User: The target is a transglycosylase SLT domain-containing protein from Pseudomonadota.

Target sequence: MVYYGLAKPSHTWDYARMVCDCLGHGDNRTAMAMLIETAAQETHCGQYRDPTPGGAGRGLCQIDQIAFEDIQRRTREANVGKVFERFNVNIQEVEHSALDNSPLLSMIFCRLFYMLIPEPFPIHVEGRAAYWKRYYNTSCGAGTEAEYIENAKRYTL

Starting minibinder: QKVNPTKGAKRQKEYKEKLLKLLEEKGIELPDSLTAEQWDQIAQAMVQAGLLEAGVELFNKFRNQ

This is the structural model for those sequences.
């Protein structure tokens, strides 16, 4: 079973590419890897859905309400415009729940979240695991860097 | 042109699920060559037309390439 509006798990690559073509690929083109690995860690690239009602995260990348609102508040006007131009999406009009229905929206918001962080993506997966743990996995998150690395190997085909 | 991305996302998901169910009932797998962008174009066509058939037509076009 594949969730969050995905047709198949490998489409996470296509969505990451589309979003990074729009918003930037980061140093050494690490942004695609970071987005795909985040989806792998959070939802096994759409193959896992937390059944708990009222869970904090939404969508393919499990973006919580606080991060979602911070993205809407802090995203620069130029990037809001790029997303609108490329995808016909005004991120200021998106509701948090829409992320559960659209892997494109999930990847857009995931990319925009990482753009709020002034540090570049690390070149190696081990560095990206630490980066994810530090900035993305909230204080209540149970995920580990080792899990991130294992999920990256297993689900990012 | 005004788009409500929250409402549109829900409608796209609904039509995607209907199309996937139809394909499963007919024993049709998604082709390996189908991209996420093509899939989203199929979904958008169904939402814009309000018809599952619009998606079926575009799906057949893409898989016959």
């Amino acid at each position: 079973m594949v969730y969050y509006g995905l047709a198949k798990p490998s489409h996470t690559w296509d969505y990451a590419r589309m979003v990074c073509d729009c918003l930037g690929h980061g140093d050494n083109r690490t942004a695609m890897a970071m987005l795909i690995e985040t989806a792998a860690q959070e939802t096994h690239c759409g193959q896992y859905r937390d059944p708990t009602p009222g869970g904090a995260g939404r969508g393919l990348c499990q973006i919580d309400q606080i991060a979602f609102e911070d993205i809407q508040r802090r995203t620069r006007e130029a990037n809001v415009g790029k997303v609108f131009e490329r995808f016909n999406v005004n991120i200021q009009e998106v509701e948090h729940s829409a992320l559960d229905n659209s892997p494109l929206l999930s990847m857009i918001f995931c990319r925009l979240f990482y753009m709020l962080i002034p540090e570049p993506f690390p070149i190696h997966v081990e560095g990206r695991a630490a980066y994810w743990k530090r900035y993305y996995n909230t204080s209540c998150g149970a995920g580990t860097e080792a899990e991130y690395i294992e999920n990256a190997k297993r689900y990012t085909l | 042109q005004k788009v409500n991305p929250t409402k549109g996302a829900k409608r796209q998901k609904e039509y995607k699920e209907k199309l996937l169910k139809l394909l499963e009932e007919k024993g049709i797998e998604l082709p390996d060559s189908l991209t996420a962008e093509q899939w989203d174009q199929i979904a958008q066509a169904m939402v814009q037309a309000g018809l599952l058939e619009a998606g079926v037509e575009l799906f057949n076009k893409f898989r016959n390439q």

Advisor: All structures and binding outcomes here are predictions from modeled complexes, not measurements.

User: What does E37Q+W39M do to the binder?

Advisor: In helix 2, E37 forms a salt bridge with target R86 and touches M18, while W39 rests against target A7 and H11. Predicted binding is weaker, with no reliable placement on the target. Losing the charge, the broad aromatic ring or both may be responsible.

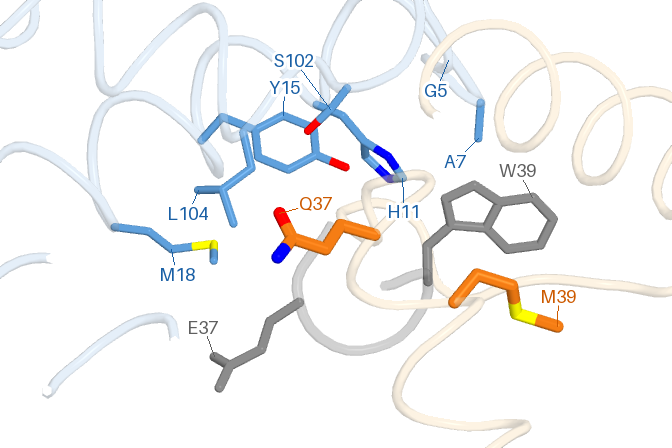
E37Q+W39M overlaid on the earlier pose near target A7, H11 and M18, with old side chains gray, new ones orange and target residues blue. Only one of the repeated predictions is pictured each time, with dashes for its possible hydrogen bonds; only those that persist from model to model count as bonds in the text.

User: What about N4D+D40E?

Advisor: Loop residue N4 has no steady target contact; D40, in helix 2, hydrogen-bonds to and lies against target Y15. Predicted affinity falls. The pose is uncertain, leaving the cause unclear.

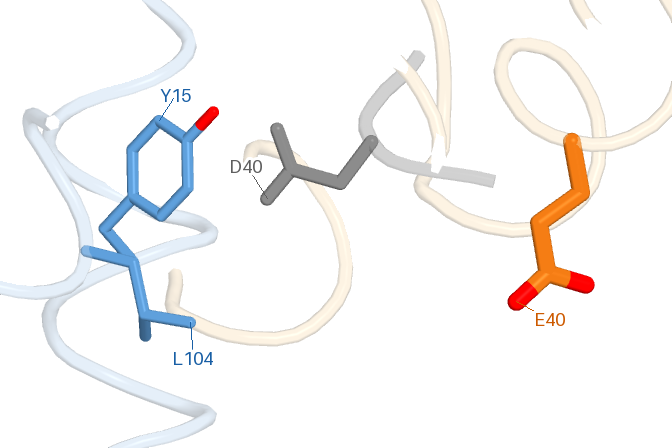
D40E overlaid on the earlier pose near target Y15 and L104.

User: And D40E alone?

Advisor: This lengthens the partner of target Y15 by one carbon while keeping its charge. The mutation is predicted to be deleterious, with no dependable pose. In this design, keeping the acid is apparently not enough.

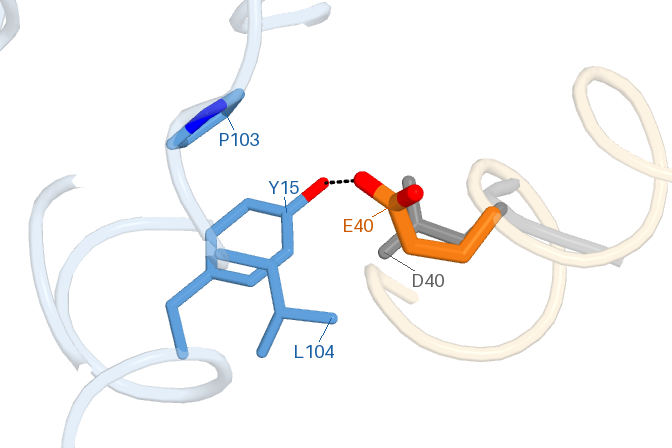
D40E beside target Y15, P103 and L104.

User: How does T35P+E37L fare?

Advisor: Loop residue T35 only grazes target H11 and D14, while E37 pairs with target R86. The variant is expected to be a weaker binder, and its placement is unresolved. Leucine cannot form the salt bridge, and proline may constrain the turn into helix 2.

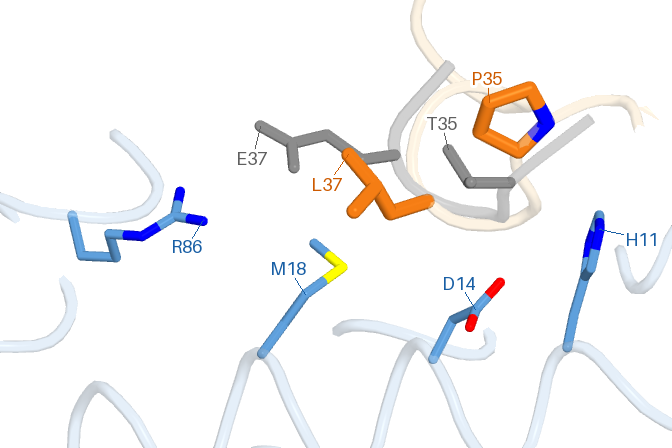
T35P+E37L overlaid on the earlier pose near target H11, D14, M18 and R86.

User: What happens with K13Y+D40Y?

Advisor: K13, in helix 1, hydrogen-bonds to target N101, as D40 does to target Y15. Predicted binding is weaker, and no convincing pose emerges. Either bulky ring might disrupt a polar contact.

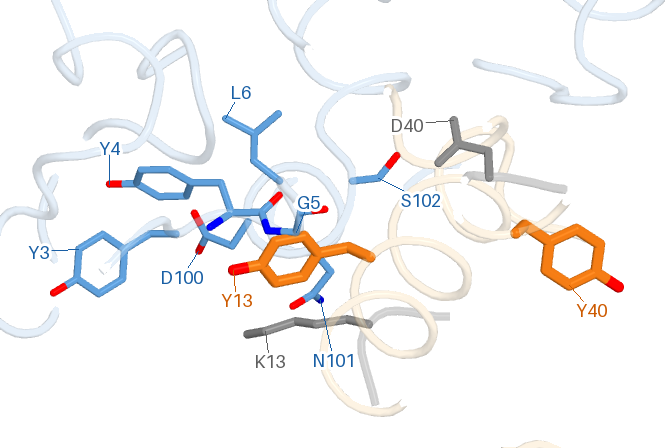
K13Y+D40Y overlaid on the earlier pose near target Y4, G5 and N101.

User: And P31A+E37I?

Advisor: The backbone of loop residue P31 hydrogen-bonds to target K8, and E37 contacts target M18 and R86. Predicted affinity drops, without a settled pose. Alanine may loosen the loop, and isoleucine gives up the salt bridge. E37 is never changed alone, so its share is uncertain.

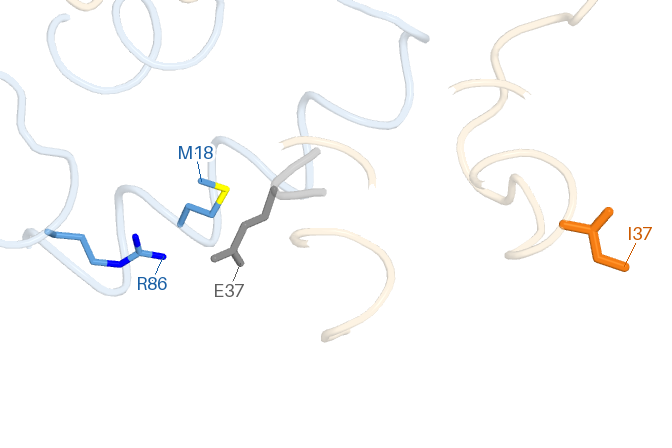
E37I overlaid on the earlier pose near target M18 and R86.

User: What does A9D+K16Y do?

Advisor: Both sit in helix 1, where A9 brushes target A98, N101, S102 and L105, and K16 brushes target G5 and Y15. The pair is predicted to be deleterious, with no trustworthy pose. A charge near target L105 or a ring near target G5 could fit poorly.

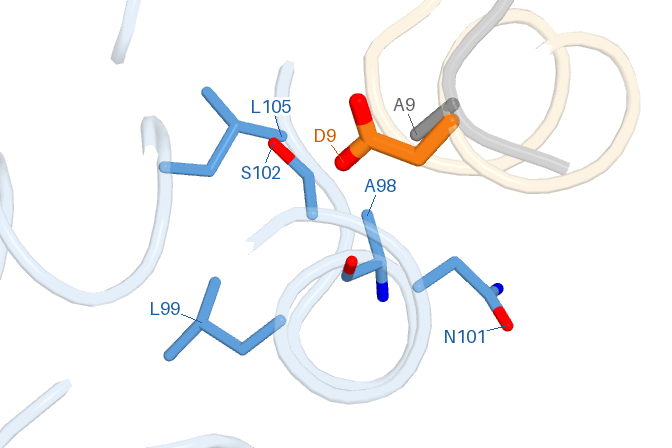
A9D overlaid on the earlier pose near target A98, N101, S102 and L105.

User: What about D40S?

Advisor: This replaces the acid facing target Y15 with a small, neutral side chain. Predicted binding is weaker and the pose is unclear. Serine may be too short to reach the tyrosine hydroxyl, and it accepts hydrogen bonds less strongly than a carboxylate.

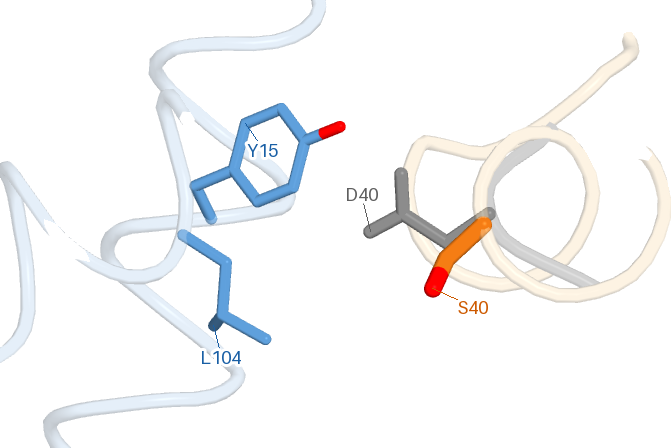
D40S overlaid on the earlier pose near target Y15 and L104.

User: And P5W+E57K?

Advisor: P5, in helix 1, touches target V94; E57, in helix 3, has no steady contact. Predicted affinity rises sharply, making this the best design so far. W5 spreads across target N88, V89, E93 and V94, and binder K16 now rests on target G5. K57 makes no steady contact. The large ring covering this target loop is the likelier cause, though neither mutation is tested alone.

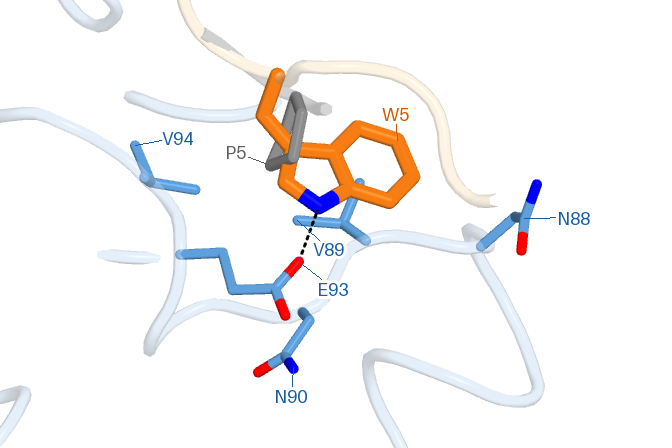
P5W beside target N88, V89, N90, E93 and V94.

User: Building on that, what does W5F+K16Y do?

Advisor: W5 covers the target loop around V89, and K16 hydrogen-bonds to the backbone of target G5. Predicted binding is much weaker, with no reliable pose. Phenylalanine offers less surface, and tyrosine lacks lysine's flexible amine; either could matter.

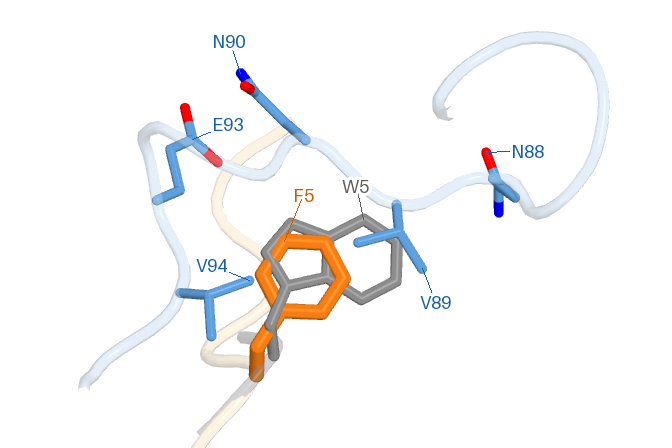
W5F beside target N88, V89, N90, E93 and V94.

User: How about K10L+A36N?

Advisor: K10, in helix 1, grazes target N101. A36, in helix 2, nestles against target H11, D14 and Y15, with backbone hydrogen bonds to the first two. The variant is expected to be a far weaker binder, and its placement is uncertain. Asparagine may crowd that snug site, although K10L could contribute.

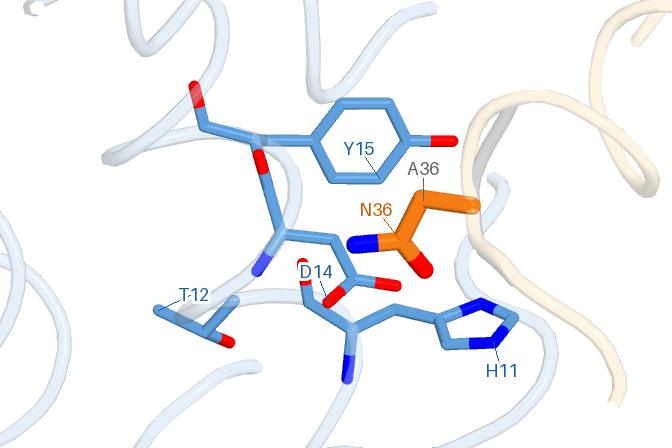
A36N overlaid on the earlier pose near target H11, D14 and Y15.

User: And W39S+D40Y?

Advisor: W39 lies against target A7 and H11 and hydrogen-bonds to the backbone of target G5; D40 engages target Y15. Predicted affinity falls steeply, with no settled pose. Serine probably leaves a gap where the ring sat, while tyrosine removes the acid.

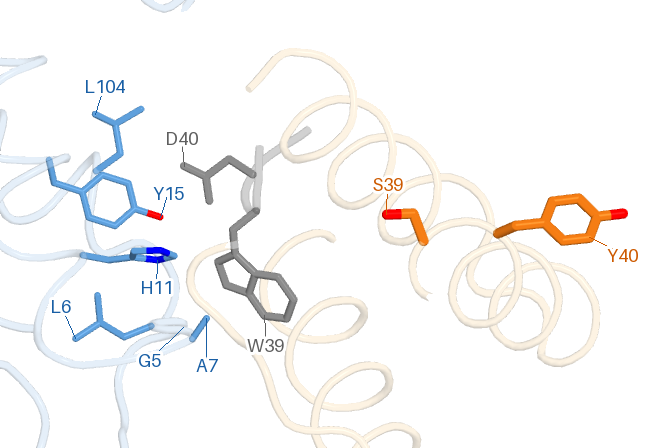
W39S+D40Y overlaid on the earlier pose near target G5, A7, H11 and Y15.

User: What happens with P31Y+D32E?

Advisor: Both loop residues make backbone hydrogen bonds with target K8. The pair is predicted to be strongly deleterious, and no clear pose emerges. Backbone bonds depend on loop shape, which replacing the rigid proline or the short aspartate might alter.

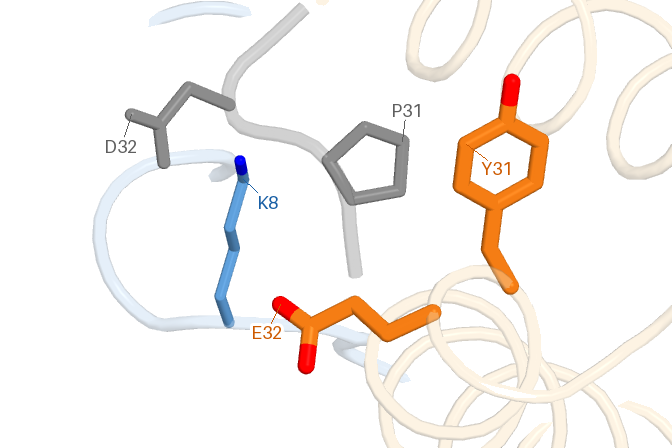
P31Y+D32E overlaid on the earlier pose near target K8.

User: What about T6S+Q38K?

Advisor: T6, in helix 1, touches target E95 and hydrogen-bonds to its backbone; Q38, in helix 2, has no steady contact. Predicted binding is far weaker, without a dependable pose. Serine loses a methyl group that may aid packing, and lysine adds a charge that may suit this helix poorly.

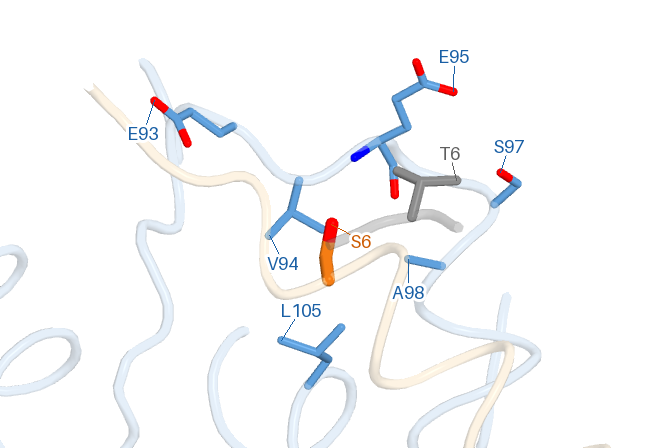
T6S overlaid on the earlier pose near target V94, E95 and A98.

User: How does D40E fare with W5 and K57 present?

Advisor: D40 still hydrogen-bonds to target Y15 in the best design so far. Predicted affinity falls sharply, and the pose is unresolved. The contacts do not explain so large an effect from one extra carbon.

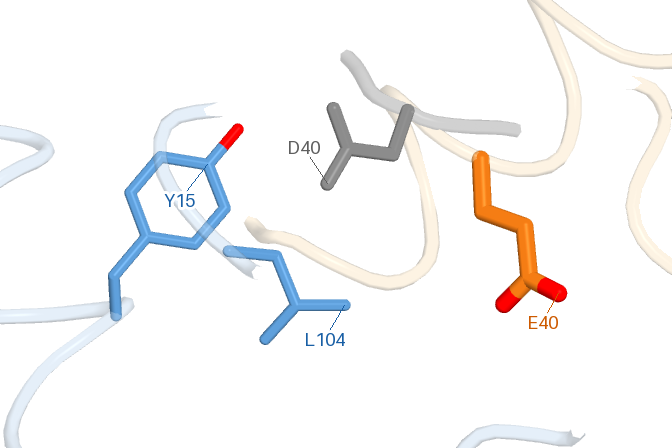
D40E overlaid on the earlier pose near target Y15 and L104.

User: And W5Y+A9S?

Advisor: W5 lies across target N88, V89, E93 and V94, while A9 lightly touches the surface around target A98 and L105. This is expected to be a much weaker binder, with no convincing placement. Like phenylalanine, tyrosine may cover too little of the loop, though serine could also destabilize helix 1.

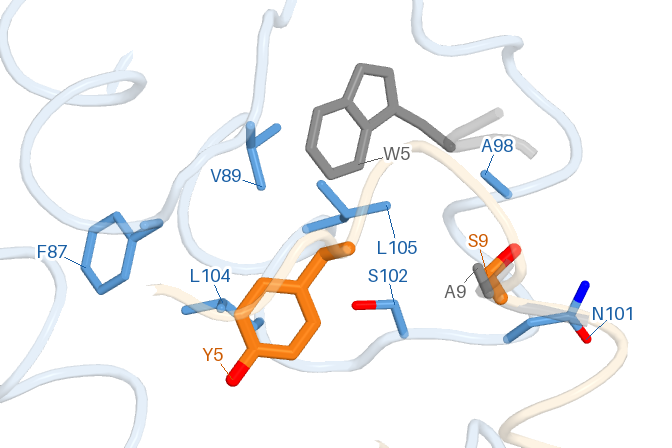
W5Y+A9S overlaid on the earlier pose near target V89, A98 and L105.

User: What does N4D+D40E do to the design carrying W5 and K57?

Advisor: N4 has no steady contact, and D40 partners target Y15. Predicted binding is stronger, so both mutations join the best design so far. E40 keeps the hydrogen bond and packing with Y15, while D4 makes no steady contact. Aspartate may stabilize the start of helix 1. However, the same pair is predicted to be deleterious in the starting design, as is D40E alone in both backgrounds, and the contacts do not explain this dependence on context.

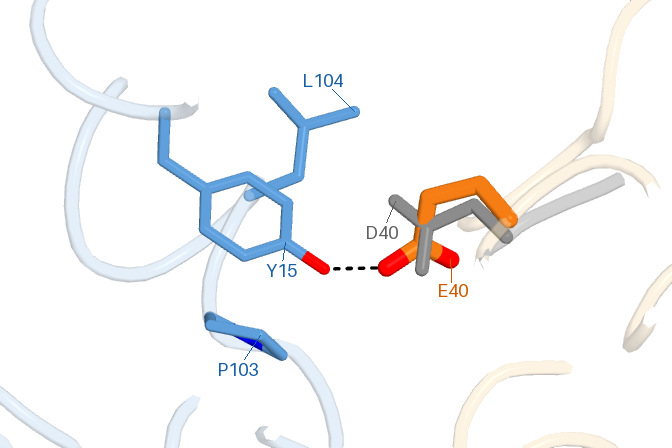
D40E beside target Y15, P103 and L104.

User: What about G8I?

Advisor: Binder G8 sits in helix 1 with no steady target contact. The mutation is predicted to be strongly beneficial and is carried forward. I8 has no steady contact either, so the effect is probably indirect: replacing flexible glycine may steady the helix that presents W5 and T6.

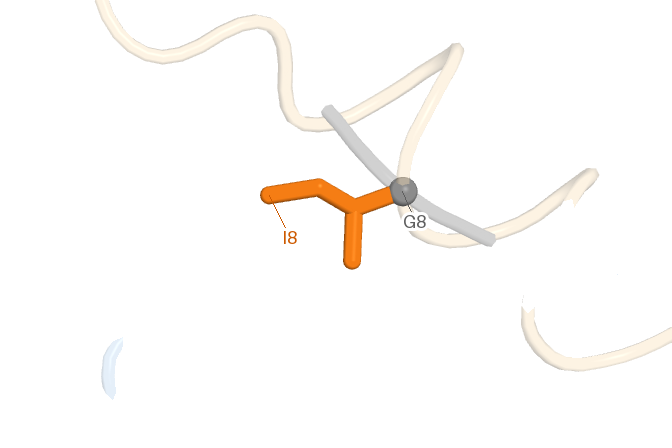
G8I, with no target residue close enough to be drawn.

User: Which design is best overall, and what does this target want?

Advisor: The best carries N4D+P5W+G8I+D40E+E57K. Its interface is modeled with confidence, and its predicted binding is far stronger than the starting design's.

Final sequence: QKVDWTKIAKRQKEYKEKLLKLLEEKGIELPDSLTAEQWEQIAQAMVQAGLLEAGVKLFNKFRNQ

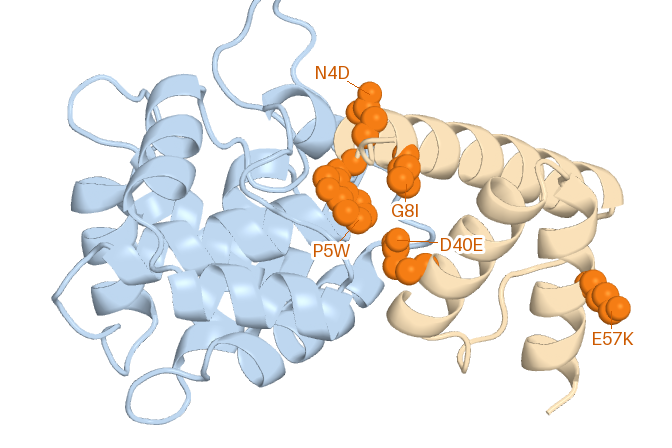
The final complex, with the target pale blue, the binder pale orange and mutated side chains as orange spheres.

The predictions favor tryptophan at binder position 5, which now covers target F84, N88, V89, N90, E93 and V94 and hydrogen-bonds to E93. Nearby, they favor threonine at 6 against target E95, isoleucine over glycine at 8, and lysines at 13 and 16 facing target N101 and G5.

The binder loop from 30 to 34 meets target A7, K8 and H11, largely through backbone hydrogen bonds, so its shape appears worth preserving. In helix 2, the predictions favor a small alanine at 36, glutamate at 37 for target R86, tryptophan at 39 against target A7 and H11, and an acid at 40 for target Y15. Glutamate at 40 is favored only alongside D4, W5 and K57.

The predictions disfavor variants with smaller side chains at 5 or 39, more bulk at 36, a replaced proline at 31, or no acid at 37 or 40. Most of that evidence comes from paired mutations with uncertain poses, so each position's individual role remains an inference.